# Fitting a minibinder to a LuxR family regulator

How can one small protein satisfy a surface that mixes exposed backbone, oily side chains and positive charges? Polar groups need new partners when they lose their water, while nonpolar groups need a close fit. That is the problem posed by this site on a LuxR family transcriptional regulator from Symbiopectobacterium. All structures and effects here are computed, and none comes from a binding measurement.

Target sequence: MVDVVANSKYNYMGGGFVFVDFSLANIKIFTNARWLDYPTRSGLRLILVSDKLMEPLAAYWKVRDDRIFSVLYTSDGYENILKSIDKIYLRKMNATRVRGRMTEKEVSVLFLVLDGCSLKEIAGELQIGSKRLYNIKYSIERKLGVRLFHAFQF

Starting binder, 94 residues: SIEEEVKEILENAKKMFEEFAEFLEEINGGEKFELEMEFKEKKIGNIDIYILKARIKNEDKEYVLTLRIRVKDGKDIEIDIFLNTYPLKKKKKN

In silico complex, binder last:
């Protein structure tokens, strides 16, 4: 997807952006609080190129940081993505998919899972009961469409 | 001048790419990655294009950072930055 954006002839309309491969495979980058420190040094606003599974996390970041200008959705198909790119270069935001946006609590749990913490360690770290943690874990899994301890093995 | 501005952008991007490579090593438990940079320029009509690409890789994944500078009619500068990841299989750009 990012390669298609890079080769699009429609992006000659002045000013540029940082296009970020916001895919599930890269999730460790985007759950580290410092990730935004690097692409924002250019002074350019960011475009998150999100796969379907990452849409809830893309929504979380889009709401938190106004340096993120828009989100592109790889699930939209080629023609719709090209139209969205045209809008971006005309400095028009695409509508952000906010359904299932991750909450602060859910992102905190997700970050600890990605750091390799067990459910017991997470419960202790966040000082929450196991039943509450299970409900948070279930909510994350429903939103991302994956099982946390199965999907993030490297 | 435009030439000086392009040079400054390239140097700042090179530094940013190097620092991002260090960040990637940090979040991967200090694992060392190889960093290779390449620079290309080309002209398409009235547009001069400068491309700086950093490949940051280990045995099983590669991150590719690309800076593209487009200068239209020798005066209008547009900058784009691209971050791609190729875990397991690499794809070469043409």
């Amino acid at each position: 997807m990012v390669d298609v954006v890079a080769n699009s002839k429609y992006n000659y309309m002045g000013g540029g952006f940082v296009f970020v491969d916001f895919s599930l495979a890269n999730i460790k980058i985007f759950t580290n609080a410092r990730w935004l420190d690097y692409p924002t040094r250019s002074g350019l606003r960011l475009i998150l190129v999100s796969d379907k599974l990452m849409e809830p996390l893309a929504a979380y970041w889009k709401v938190r940081d106004d340096r993120i200008f828009s989100v592109l959705y790889t699930s939209d198909g080629y023609e719709n993505i090209l139209k969205s790119i045209d809008k971006i270069y005309l400095r028009k935001m695409n509508a952000t998919r906010v359904r299932g946006r991750m909450t602060e609590k859910e992102v905190s749990v997700l970050f600890l899972v990605l750091d390799g913490c067990s459910l017991k360690e997470i419960a202790g770290e966040l000082q929450i009961g196991s039943k509450r943690l299970y409900n948070i874990k279930y909510s994350i899994e429903r939103k991302l469409g994956v099982r946390l301890f199965h999907a993030f093995q490297f | 001048s435009i030439e000086e501005e392009v040079k400054e952008i390239l140097e700042n991007a090179k530094k940013m790419f190097e620092e991002f490579a260090e960040f990637l090593e940090e979040i991967n438990g200090g694992e060392k990655f190889e960093l290779e940079m390449e620079f290309k320029e080309k002209k398409i009509g009235n547009i001069d294009i400068y491309i700086l690409k950093a490949r940051i890789k280990n045995e099983d994944k590669e991150y590719v950072l690309t800076l593209r500078i487009r200068v239209k009619d020798g005066k209008d500068i547009e900058i784009d930055i691209f971050l791609n990841t190729y875990p397991l299989k690499k794809k070469k750009k043409n």

The binder pairs its fourth strand with the target strand running from Phe17 to Asp21, and lays its first helix across target Ile29 and Tyr38. Each step modifies the best design so far and is judged against it. Changes always refer to the binder.

## The first helix and the paired strand

Step 1. What does Phe23→Lys do, replacing a helix residue that rests against target Asn32, Arg34, Trp35 and Tyr38?

Result: A large predicted loss, so the starting design stays. No reliable binding arrangement emerges. Lysine probably cannot replace a flat ring among aromatic neighbours, and its charge may be repelled by target Arg34.

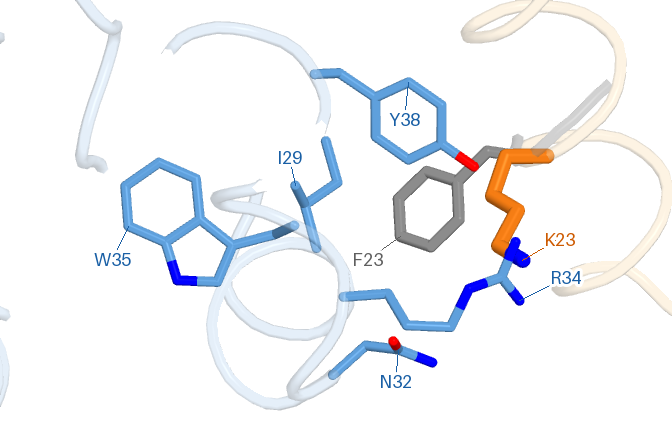
Phe23→Lys overlaid on the earlier pose near target Ile29, Asn32, Arg34, Trp35 and Tyr38, with the old side chain gray, the new one orange and target residues blue. Here and below, any dashes link polar atoms that lie close in one sampled model; some don't hold up in repeat predictions, and the text doesn't count them.

Step 2. What about Ile27→Gln/Ile81→Met/Asn84→Ile? Helix residue Ile27 touches target Ile29. On the fourth strand, Ile81 pairs with the target backbone and touches its Val18, while Asn84 meets target Val2 and hydrogen-bonds to Asp3.

Result: The set is predicted to be tolerated, without gain, and is not kept. Gln27 hydrogen-bonds to target Thr31, Asn32 and the Lys28 backbone. Met81 preserves its predecessor's contacts, and Ile84 only grazes target Asp21. New polar contacts may offset those given up.

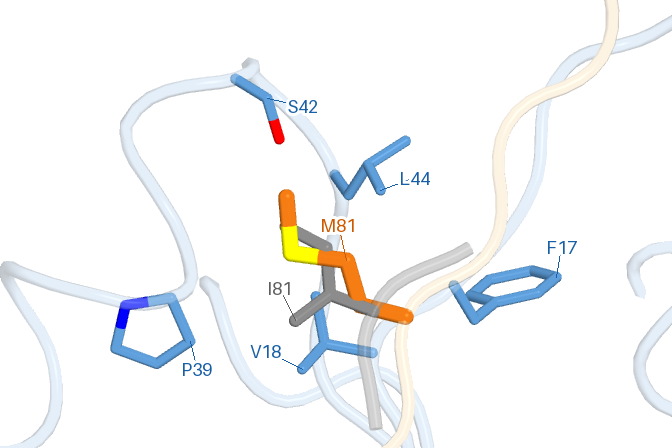
Ile81→Met beside target Phe17, Val18, Pro39, Ser42 and Leu44.

Step 3. How does Phe23→Met/Asp80→Ser fare? Phe23 occupies the patch around target Trp35, and strand residue Asp80 hydrogen-bonds to target Tyr89 and the Phe17 backbone.

Result: The pair is expected to reduce affinity sharply and is dropped. The binder has no convincing placement. Methionine may fill the aromatic patch poorly, or serine may be too short for aspartate's bonds.

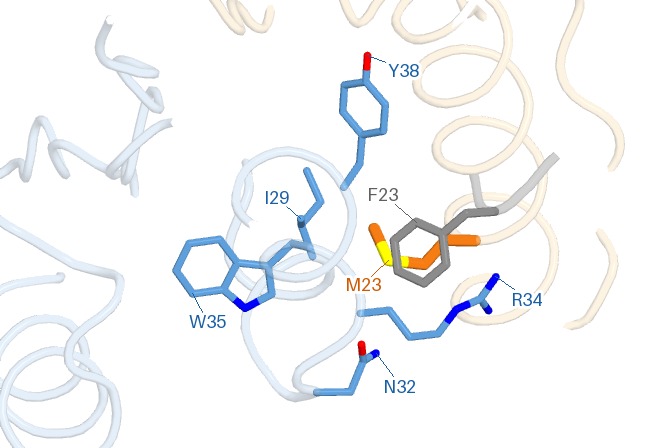
Phe23→Met among target Ile29, Asn32, Arg34, Trp35 and Tyr38.

Step 4. What follows from Leu24→Arg/Glu78→Ser, when Leu24 on the helix touches target Ile29 and Glu78 on the fourth strand lies against target Gly15?

Result: This is predicted to be severely damaging and is discarded. The complex cannot be modelled with confidence. Placing a charge against target Ile29 is a plausible cause, though the serine could contribute.

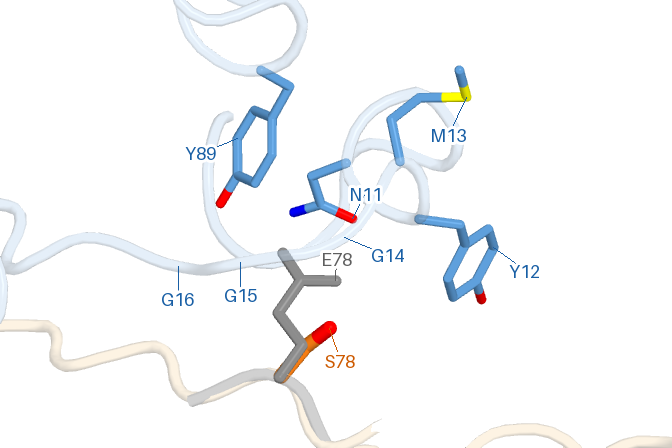
Glu78→Ser overlaid on the earlier pose, near target Asn11 through Gly16 and Tyr89.

Step 5. What is the effect of Met16→Trp/Phe82→Met? Helix residue Met16 only brushes target Tyr38 and Arg41, while strand residue Phe82 contacts target Val2, Val5, Ala6 and Phe19.

Result: A predicted loss, leaving the starting design in place. Trp16 reaches target Tyr38 and Pro39, but Met82 merely skims target Phe19. Binder Phe20, Glu78 and Ile79 also lose contacts. The added helix packing apparently cannot repay these losses.

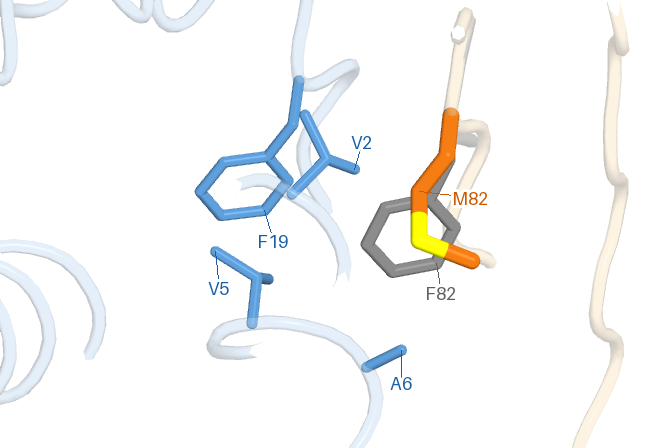
Phe82→Met with target Val2, Val5, Ala6 and Phe19.

## The target's turn from Asn11 to Gly14

Step 6. What happens with Arg70→Phe? This third-strand arginine hydrogen-bonds to the side chain and backbone of target Asn11 and lies against Asn11 and Tyr12.

Result: The change is expected to enhance affinity greatly and is carried forward. Phe70 covers target Asn11, Tyr12, Met13 and Gly14. Binder Glu78 trades its Gly15 contact for a bond to the target Gly14 backbone, while Asp80 loses its hydrogen bonds. A broad ring probably suits this turn better than a flexible charge that is costly to strip of water.

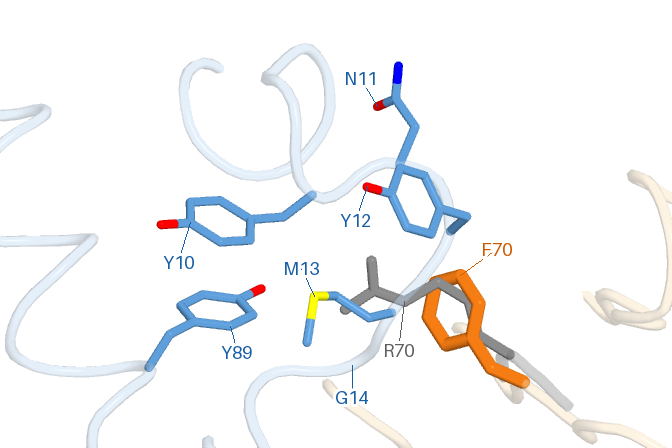
Arg70→Phe beside target Tyr10 through Gly14 and Tyr89.

Step 7. How does Ile47→Val/Arg68→Lys/Phe70→Thr compare? Second-strand Ile47 grazes target Tyr12, third-strand Arg68 bonds to the target Tyr10 backbone, and Phe70 covers the turn.

Result: Predicted affinity falls steeply, and the set is rejected. None of the new residues holds a steady contact. The binder shifts, and its Glu78, Thr85 and Tyr86 lose hydrogen bonds. Removing the ring is a likely cause, but all three side chains shrank together.

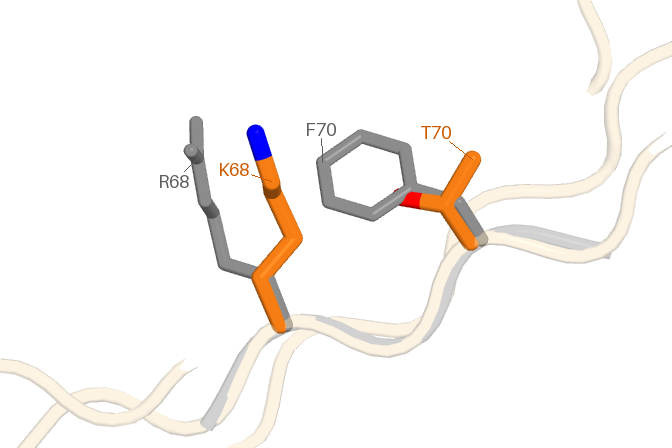
Phe70→Thr/Arg68→Lys with the earlier binder overlaid and no target residues drawn.

## The fourth strand and its neighbours

Step 8. What comes of Phe23→Ala/Thr85→Ala? Phe23 sits in the target's aromatic patch. Thr85 bonds through its backbone to target Asp21, and both touches and hydrogen-bonds to target Asn26.

Result: A heavy predicted loss, so neither change is kept. No dependable pose is found. Alanine would leave the aromatic patch largely empty, although the missing threonine hydroxyl may matter too.

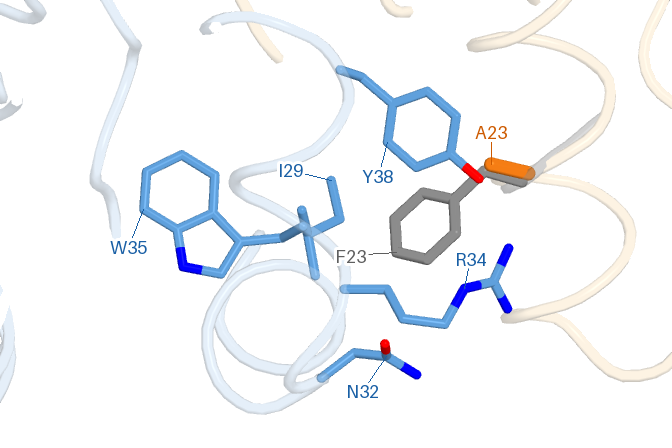
Phe23→Ala overlaid on the earlier pose among target Ile29, Asn32, Arg34, Trp35 and Tyr38.

Step 9. And Glu78→Ile/Phe82→Trp/Thr85→Ala, all on the fourth strand? Glu78 bonds to the target Gly14 backbone, Phe82 sits among target Val2, Val5, Ala6 and Phe19, and Thr85 engages target Asp21 and Asn26.

Result: The trio is predicted to be very damaging and is set aside. Ile78 hardly reaches target Tyr89, Trp82 retains only target Phe19, and Ala85 keeps just the backbone bond. The binder moves, pulling Phe70 off most of the turn. Tryptophan may be too bulky for this recess.

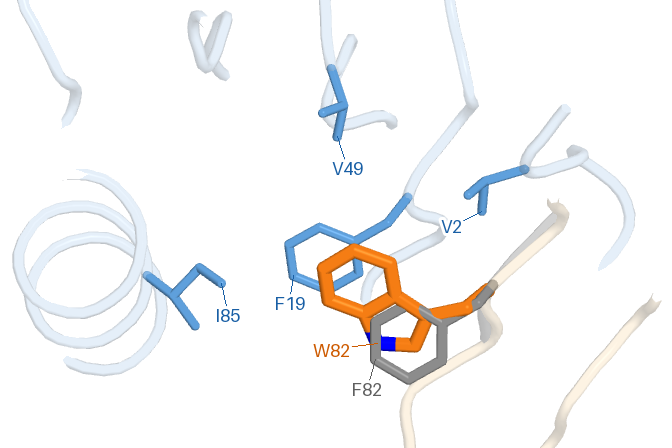
Phe82→Trp, with the earlier binder overlaid, near target Val2, Phe19, Val49 and Ile85.

Step 10. What does Arg68→Lys/Glu78→Asp do to residues that bond to the backbone of target Tyr10 and Gly14, respectively?

Result: Predicted affinity is essentially unchanged, and the best design so far stands. Lys68 bonds to the target Ala6 backbone instead, Asp78 rests on target Gly14, and binder Asp80 gains bonds to the backbone of target Gly16 and Phe17. Both charges are conserved, and the rearranged contacts seem to balance.

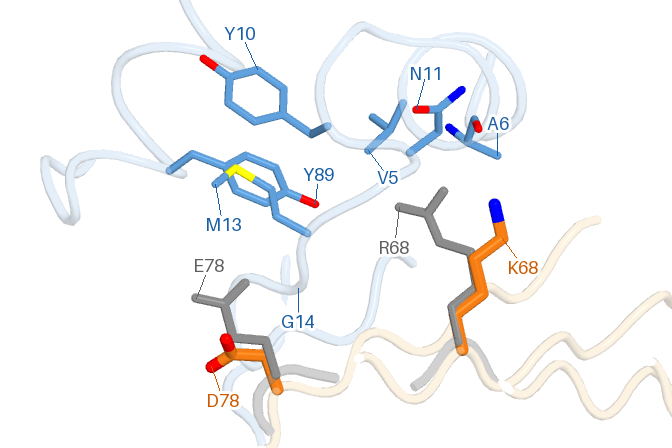
Arg68→Lys/Glu78→Asp near target Ala6, Tyr10, Asn11, Gly14 and Tyr89.

Step 11. How about Tyr63→Gly/Asn84→Ile, where third-strand Tyr63 touches target Ile29 and Asn84 touches target Val2?

Result: The pair is predicted to be neutral and is not adopted. Gly63 loses its contact, while Ile84 still meets target Val2. Binder Asp80 gains bonds to the target backbone, and Tyr86 loses its bond to target Asp3. The ring at 63 appears dispensable, perhaps because the helix also covers target Ile29.

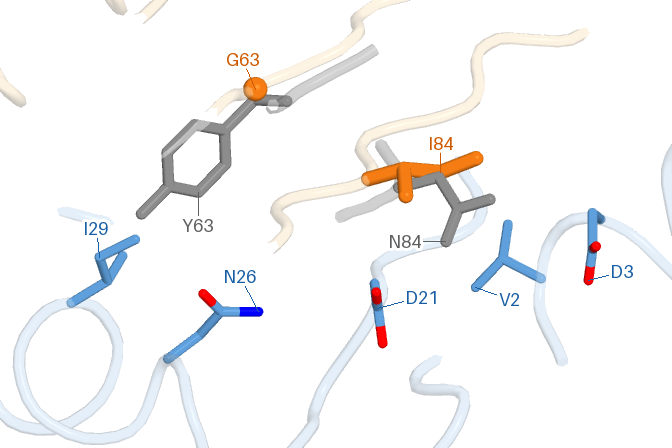
Asn84→Ile/Tyr63→Gly with target Val2, Asp3, Asp21, Asn26 and Ile29.

Step 12. What does Phe82→Trp/Tyr86→Trp bring? Phe82 fills the recess by target Val5 and Phe19, and Tyr86, further along the strand, hydrogen-bonds to target Asp3.

Result: The pair is expected to reduce affinity strongly and is dropped. Trp82 touches only target Phe19, Trp86 finds no stable partner, and the binder slips, costing Phe70 most of its contacts. The resemblance to step 9 suggests crowding at 82, though that change is never tested alone.

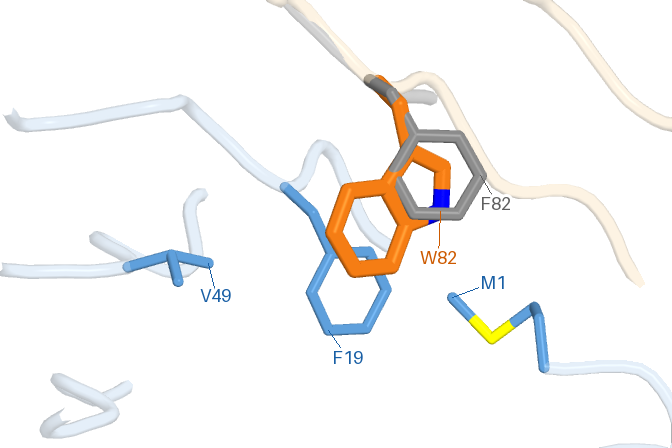
Phe82→Trp, with the earlier binder overlaid, near target Met1, Phe19 and Val49.

## The glycine loop and the helix flank

Step 13. What results from Asn28→Tyr/Asp80→Asn? Helix residue Asn28 has no steady target contact, and Asp80 now only skims the target's Met13 to Phe17 stretch, Phe19, Leu44 and Tyr89.

Result: A predicted gain, and both changes are carried forward. Tyr28 lies against target Lys28. Asn80 hydrogen-bonds to target Tyr89 and the backbone of Met13, Gly15 and Phe17, and binder Arg68 now bonds to target Asn11. An amide can donate to backbone carbonyls as a carboxylate cannot, which may explain the gain, though the tyrosine could share the credit.

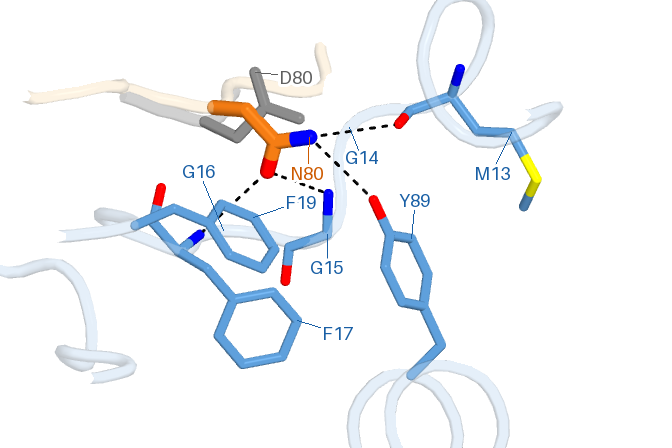
Asp80→Asn beside target Met13 through Phe17, Phe19 and Tyr89.

Step 14. How does Ile49→Val/Arg68→Lys fare, given that second-strand Ile49 brushes target Tyr12 and Arg68 bonds to target Asn11?

Result: The pair is expected to reduce affinity and is not retained. Val49 loses touch, Lys68 turns to the target Ala6 backbone, and binder Ile44 leaves target Tyr12. Lysine was tolerated in step 10, so the cause may be thinner packing around Tyr12 or loss of the recently formed Asn11 bond.

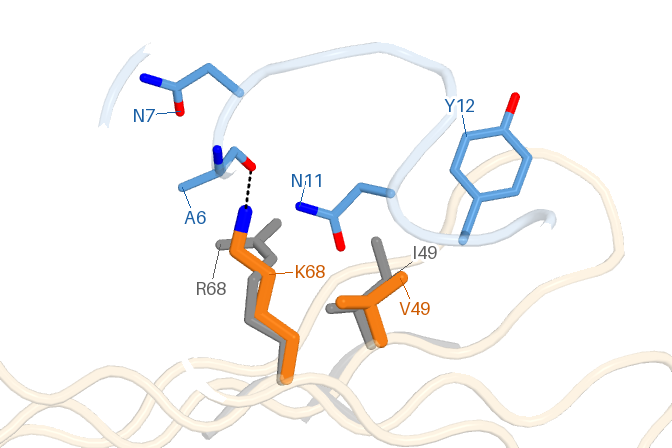
Arg68→Lys/Ile49→Val near target Ala6, Asn7, Asn11 and Tyr12.

Step 15. What about Phe20→Tyr/Tyr63→His/Leu83→Phe? Helix residue Phe20 touches target Tyr38, Tyr63 touches target Ile29, and Leu83 pairs through its backbone with target Phe19 and Asp21.

Result: The set is predicted to be advantageous and is kept. Tyr20 stays on target Tyr38, and His63 only grazes target Asn26 and Ile29. Phe83 preserves the pairing and adds packing against target Val18, Val20 and Pro39, while binder Tyr28 takes over from Ile27 on target Ile29. Better filling at 83 is a plausible explanation, but no variant isolates it.

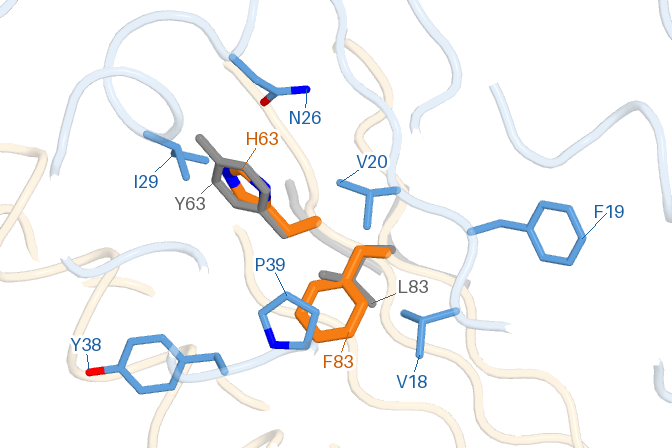
Leu83→Phe/Tyr63→His near target Val18, Val20, Asn26, Ile29 and Pro39.

## The whole interface

The best design overall combines Phe20→Tyr/Asn28→Tyr/Tyr63→His/Arg70→Phe/Asp80→Asn/Leu83→Phe. It has a confidently modelled interface and a large predicted gain over the start.

Final binder: SIEEEVKEILENAKKMFEEYAEFLEEIYGGEKFELEMEFKEKKIGNIDIYILKARIKNEDKEHVLTLRIFVKDGKDIEINIFFNTYPLKKKKKN

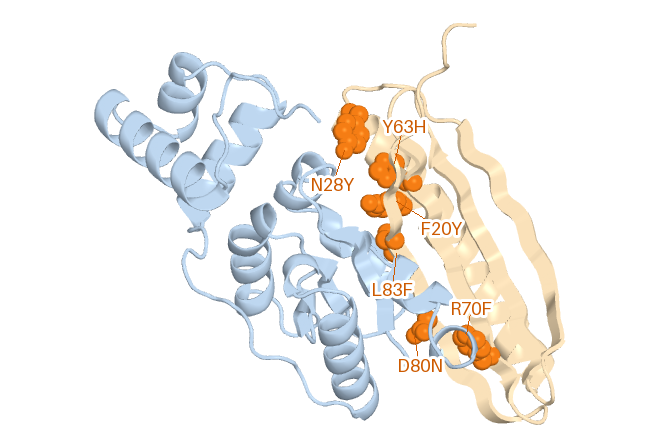
The final complex, with the target pale blue, the binder pale orange and side chains that differ from the start as orange spheres.

What does this target want from a binder? The predictions favor a strand paired with its backbone from Gly16 to Asp21, flanked by well-fitted rings. The clearest evidence supports phenylalanine at binder position 23, against target Trp35 and Tyr38, and at 70, over the turn around target Tyr12.

Combined changes also point to phenylalanine at 82 and 83, a neutral amide at 80 facing the glycine loop, tyrosine at 28 and a nonpolar residue at 24. Binder Glu19 and Glu26 form modelled salt bridges with target Arg41 and Arg34, but were never varied. Positions 63 and 84 look permissive.

The predictions argue against lysine at 23 and, less directly, against smaller side chains at 23 or 70, arginine at 24, methionine or tryptophan at 82, and trimming the residues around target Asn11 and Tyr12.